# Nanobody recognition of a bacterial DUF4280 domain-containing protein

Target sequence: MKPLLIQGTMLKCSFGSAPAPLMVLPDKKVNSMLPVAVSADHVPFLNILPFGMCSNPANPMVMAATAAAMGALTPVPCIPCTAEAWSGACGKVKVKGKPALNLDARLNCLYGGSIQAAAPMQPTVLL

Starting nanobody, numbered sequentially along the chain: QVQLVESGGGLVQAGGSLRLSCTASGRTLDNYDWAWFRQAPGKEREFLATVMWVEDFTYYMDSVKGRFTISRDKGKNTVYLQMDSLKPEDTAVYYCTAFYTGYNPEYYWGQGTQVTVSS

All structures and binding effects described here are computed, and none has been measured.

## CDR2 and CDR3 at the target's loops

The first candidate carries F57L in the nanobody's CDR2 and is a far poorer predicted binder than the starting design. F57 rests against target P77 and I79, whereas with leucine the complex has no reliable modelled arrangement. Leucine is also hydrophobic, so the size or flat face of the ring probably matters here.

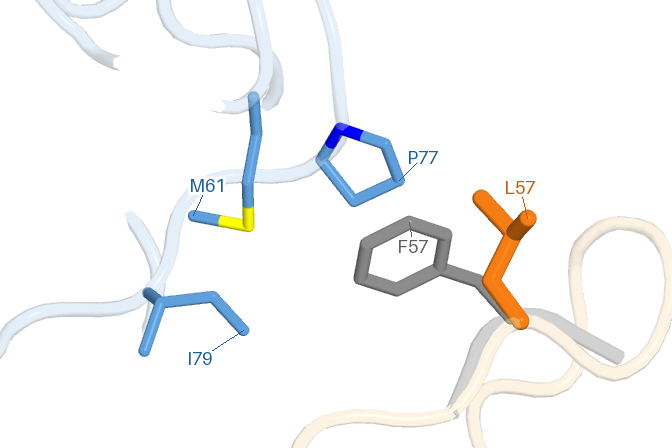
F57L, overlaid on the parent's pose, near target M61, P77 and I79, with the old side chain gray, the new one orange and target residues blue. Here and below, any dashes link polar atoms that lie close in one sampled model; a bond that most other predictions lack is treated as absent in the text.

The substitution F99L, in CDR3, leaves predicted affinity essentially unchanged. F99 lies against target F45 and P50. The leucine meets target L49 instead, and binder T101 loses its own contact with L49. One set of nonpolar contacts appears to be traded for another of similar value, and F99 is retained.

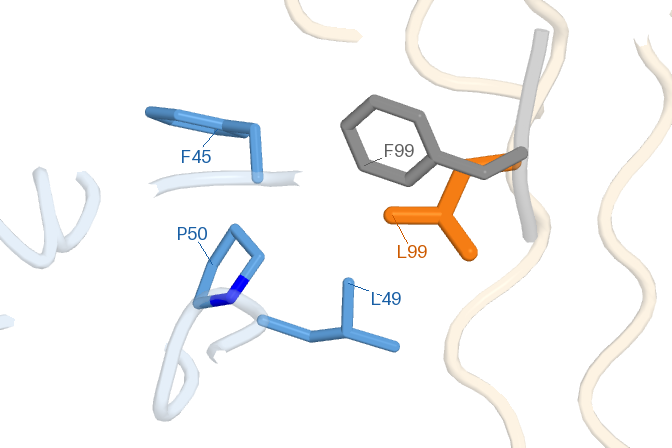
F99L beside target F45, L49 and P50.

Together, F57D and Y107V are predicted to weaken binding greatly. Aspartate puts a charge where F57 covers target P77 and I79. Valine lacks the hydroxyl with which Y107 hydrogen-bonds to the backbone of target F45, and has less reach toward target M23 and L49. The candidate cannot be placed with confidence, and either substitution could be responsible.

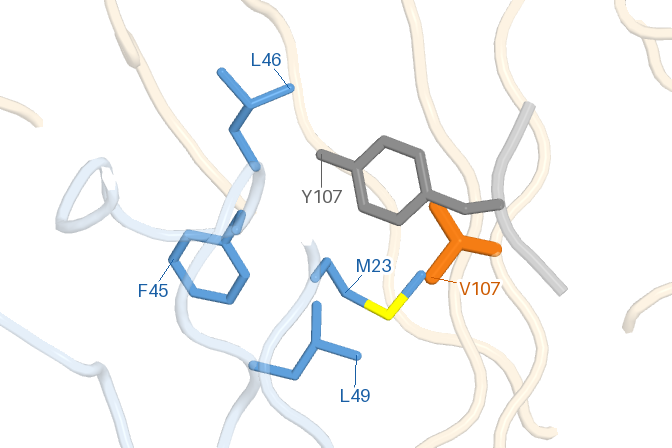
Y107V with target M23, F45, L46 and L49.

With P105F, in CDR3, predicted affinity increases. The proline contacts only P21, on a strand of the target, while phenylalanine keeps that contact and extends to target M23 and L49. The gain plausibly comes from burying more of this hydrophobic patch. This candidate becomes the parent sequence, on which further substitutions are made.

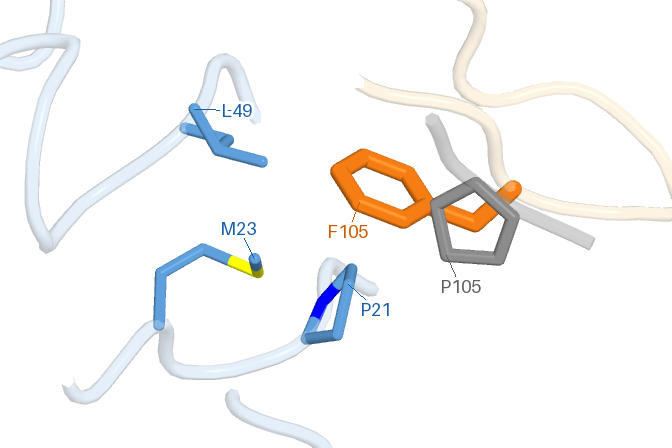
P105F and target residues P21, M23 and L49.

A candidate combining F57Y and F105S is a much poorer predicted binder. In the parent sequence, F57 contacts target M61, P77 and I79, and F105 covers target P21, M23 and L49. Tyrosine adds a hydroxyl at the first nonpolar site, and serine removes the ring from the second. No dependable complex emerges, and the effect of tyrosine cannot be separated from that of serine.

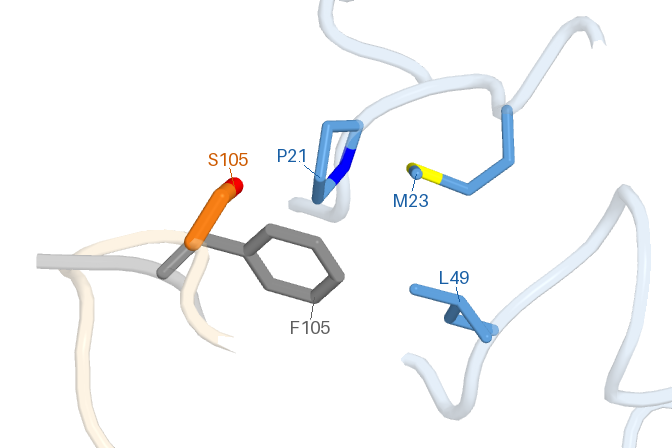
F105S, superimposed on the parent's pose, with target P21, M23 and L49.

## Backbone hydrogen bonds and neighbouring surfaces

Y107R is predicted to strengthen binding. The tyrosine of the parent sequence leans on target L49 and hydrogen-bonds to the backbone of target F45. Arginine lies along target M23 and bonds to the backbones of both F45 and L46, while binder V54 gains a contact with target P77. A long side chain ending in several hydrogen-bond donors suits exposed backbone carbonyls, which may explain the improvement. R107 joins F105 in the parent sequence.

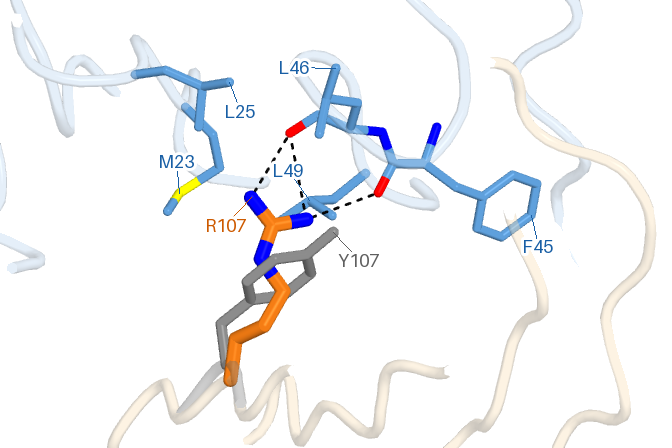
Y107R among target M23, L25, F45, L46 and L49.

Predicted affinity decreases sharply when T50A and V54D are made together in CDR2. Alanine preserves the contact that T50 makes with target F45, but aspartate only grazes target M53 and P77, where valine sits against P77. A carboxylate beside nonpolar residues is a plausible cause, although neither substitution is tested alone.

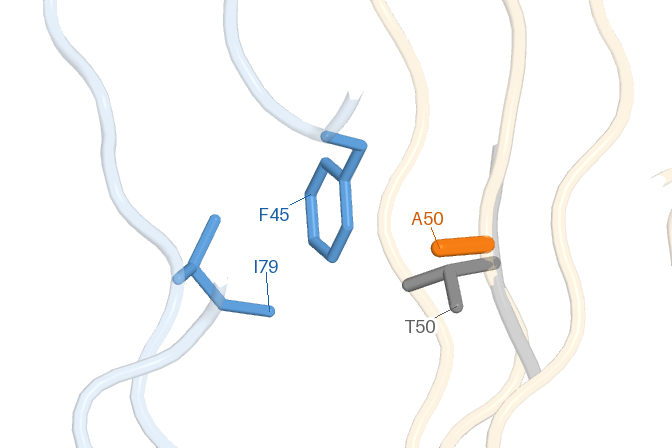
T50A near target F45 and I79.

The pair Y59V and R107I is expected to hurt considerably. Y59, in CDR2, lies across target M61, I79 and Y111 and hydrogen-bonds to Y111, while R107 bonds to the backbone of target F45 and L46. Both replacements are shorter, branched and unable to form side-chain hydrogen bonds. The modelled complex is too uncertain to show which loss matters more.

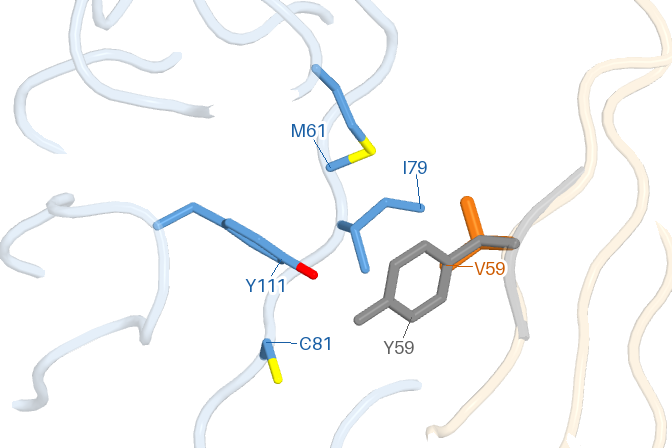
Y59V, overlaid on the parent's pose, with target M61, I79, C81 and Y111.

## The surface around target L49 and P50

Introducing W53D in CDR2 along with T101F in CDR3 gives a better predicted binder. Binder position 53 has no persistent contact with the target as either tryptophan or aspartate. T101 also has none in the parent sequence, but F101 settles against target L49 and P50. The added hydrophobic contact is the more visible explanation, yet an indirect contribution from D53 cannot be excluded. Both substitutions pass into the parent sequence.

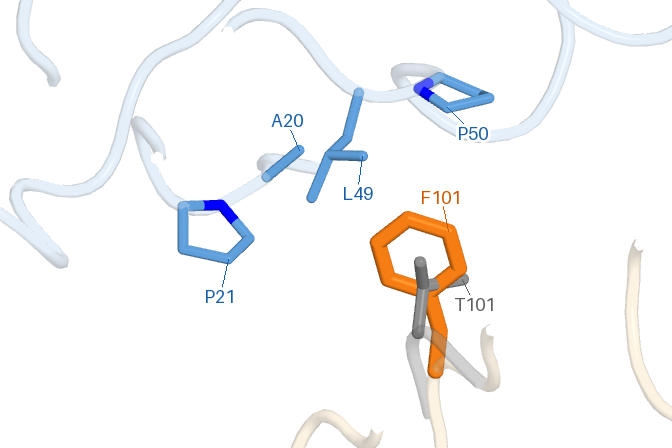
T101F with target A20, P21, L49 and P50.

R107H is predicted to be very harmful. In the current parent sequence, R107 hydrogen-bonds to the backbone of target F45, whereas histidine loses this bond and merely brushes target M23 and L46. Both tyrosine and arginine make the bond in earlier models, which suggests that histidine is too short to bring its donor to the backbone.

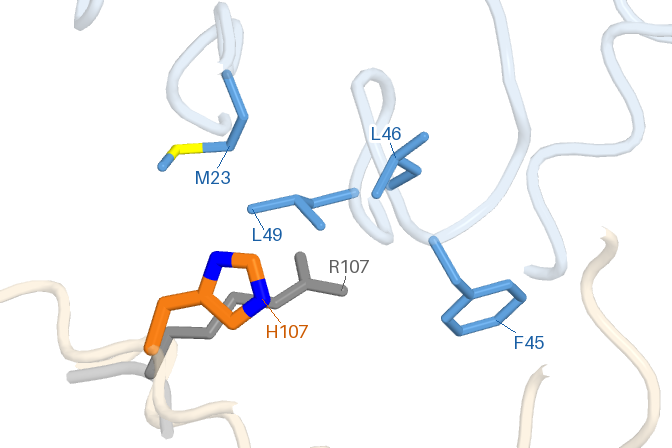
R107H alongside target M23, F45, L46 and L49.

F105Y is predicted to weaken binding. Tyrosine keeps the contacts of F105 with target M23 and L49 but gives up P21, and binder F101 shifts from L49 to P21. Further away, binder R45 loses target L46, and binder M52 loses target F45. The added hydroxyl may be awkward to accommodate on this nonpolar patch, disturbing the fit beyond its own position.

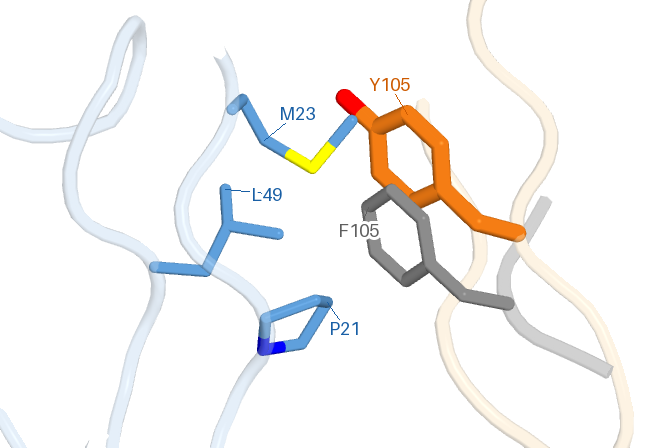
F105Y next to target P21, M23 and L49.

With F99E, predicted affinity decreases steeply. F99 contacts target F45 and P50, and the glutamate candidate has no well-defined position on the target. Since leucine is tolerated here in an earlier parent sequence, the likely problem is a charge in a hydrophobic environment, more than the loss of the ring.

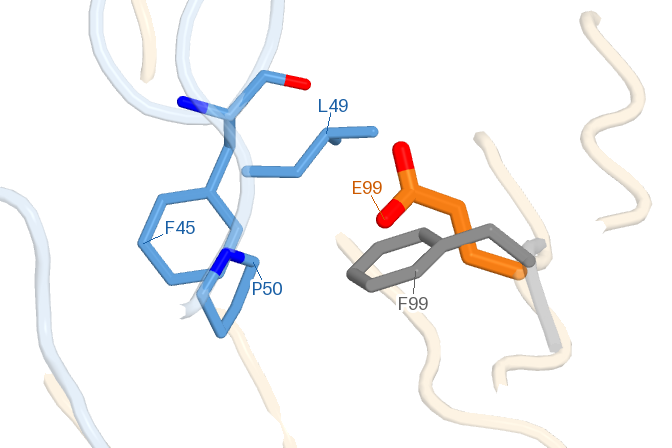
F99E, superimposed on the parent's pose, with target F45, L49 and P50.

## Aromatic and polar contacts across the interface

The CDR2 substitutions M52V and Y59E together yield a far poorer predicted binder. M52 spans target F45, P50 and P77, a reach that valine is unlikely to match. Glutamate replaces the ring of Y59 with a charge beside target M61, I79 and Y111. The binding geometry is left unresolved, so both explanations remain inferences.

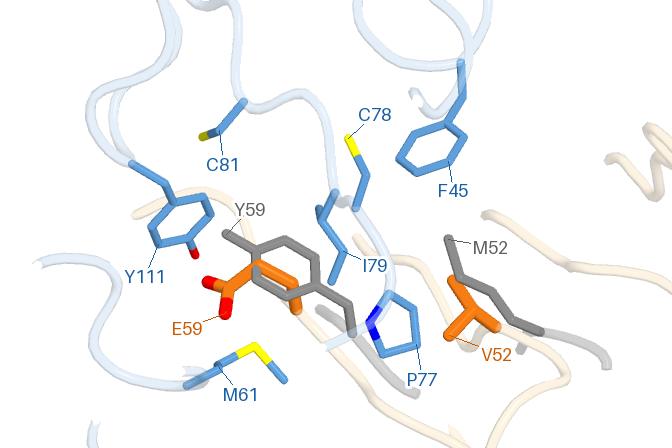
Y59E and M52V with target F45, M61, P77, C78, I79, C81 and Y111.

On its own, Y59F is predicted to be harmless, though it brings no clear gain. Phenylalanine keeps the contacts with target M61, I79 and Y111 and loses only the hydrogen bond to Y111. The ring therefore seems to supply most of this position's contribution, consistent with the poor predictions for the pairs containing valine or glutamate here. The parent sequence keeps Y59.

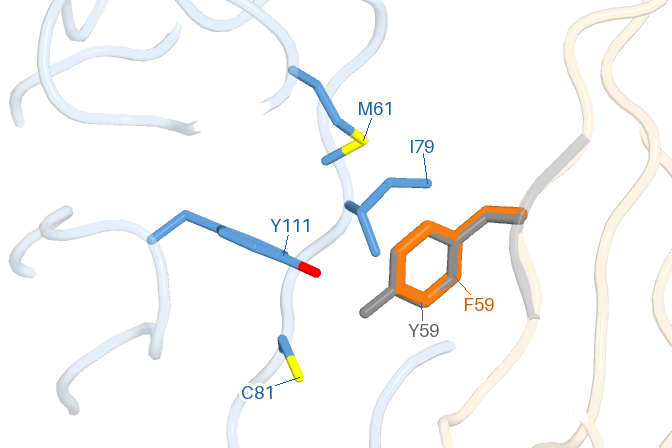
Y59F against target M61, I79, C81 and Y111.

Combining F101I with R107K is expected to hurt binding severely. F101 covers target L49 and P50, and R107 bonds to the backbone of target F45. Isoleucine keeps the hydrophobicity without the flat ring, and lysine keeps the charge without the planar guanidinium group. No trustworthy complex is obtained, so preserving broad chemical character appears insufficient at one or both positions.

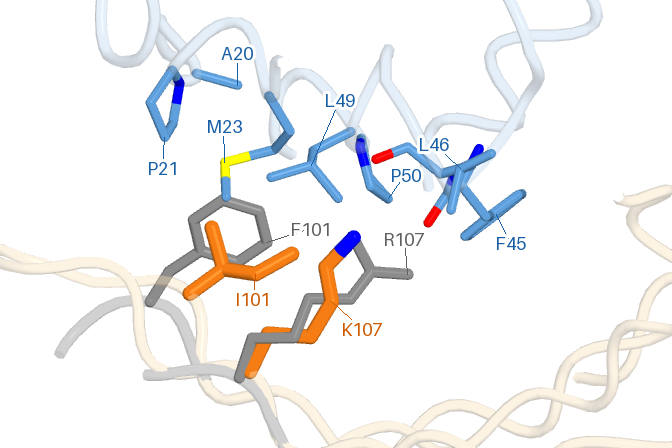
F101I and R107K, overlaid on the parent's pose, with target A20, P21, M23, F45, L46, L49 and P50.

## The resulting interface

The best design carries W53D, T101F, P105F and Y107R. It is a far better predicted binder than the starting nanobody, and its interface is modelled with confidence.

Final sequence: QVQLVESGGGLVQAGGSLRLSCTASGRTLDNYDWAWFRQAPGKEREFLATVMDVEDFTYYMDSVKGRFTISRDKGKNTVYLQMDSLKPEDTAVYYCTAFYFGYNFERYWGQGTQVTVSS

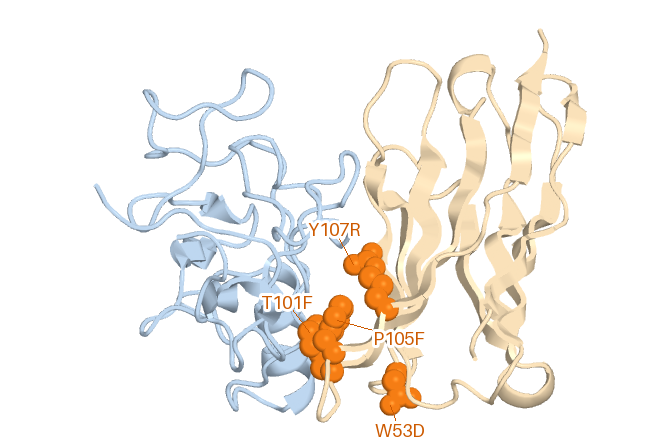
The whole final complex, with the target pale blue, the nanobody pale orange and the side chains that differ from the start as orange spheres.

The predictions favor broad hydrophobic coverage of a site formed mostly by target loops. Target F45 and L46 are enclosed by binder F37, R45, F47 and W109 from the framework, together with T50, M52 and F99. The framework residues are never varied, so their preferences remain unknown.

In CDR3, the models favor phenylalanine at 105, over target P21, M23 and L49. They also favor phenylalanine at 101, over target L49 and P50, although that evidence comes only from paired substitutions. Position 99 accepts either phenylalanine or leucine. Position 107 appears to need a long hydrogen-bond donor that reaches the backbone of target F45, and arginine is the best residue tried.

In CDR2, the predictions favor phenylalanine at 57, against target P77 and I79, and either tyrosine or phenylalanine at 59, against target M61, I79 and Y111. The case for keeping M52 and V54, both on target P77, is less direct because each is changed only within a pair.

The clearest things to avoid are a smaller aliphatic residue at 57, a negative charge at 99, an added hydroxyl at 105 and a shorter donor at 107. Every candidate that places an acidic residue on a nonpolar contact is a much poorer predicted binder, whereas the best design accommodates aspartate at 53, which makes no lasting contact with the target.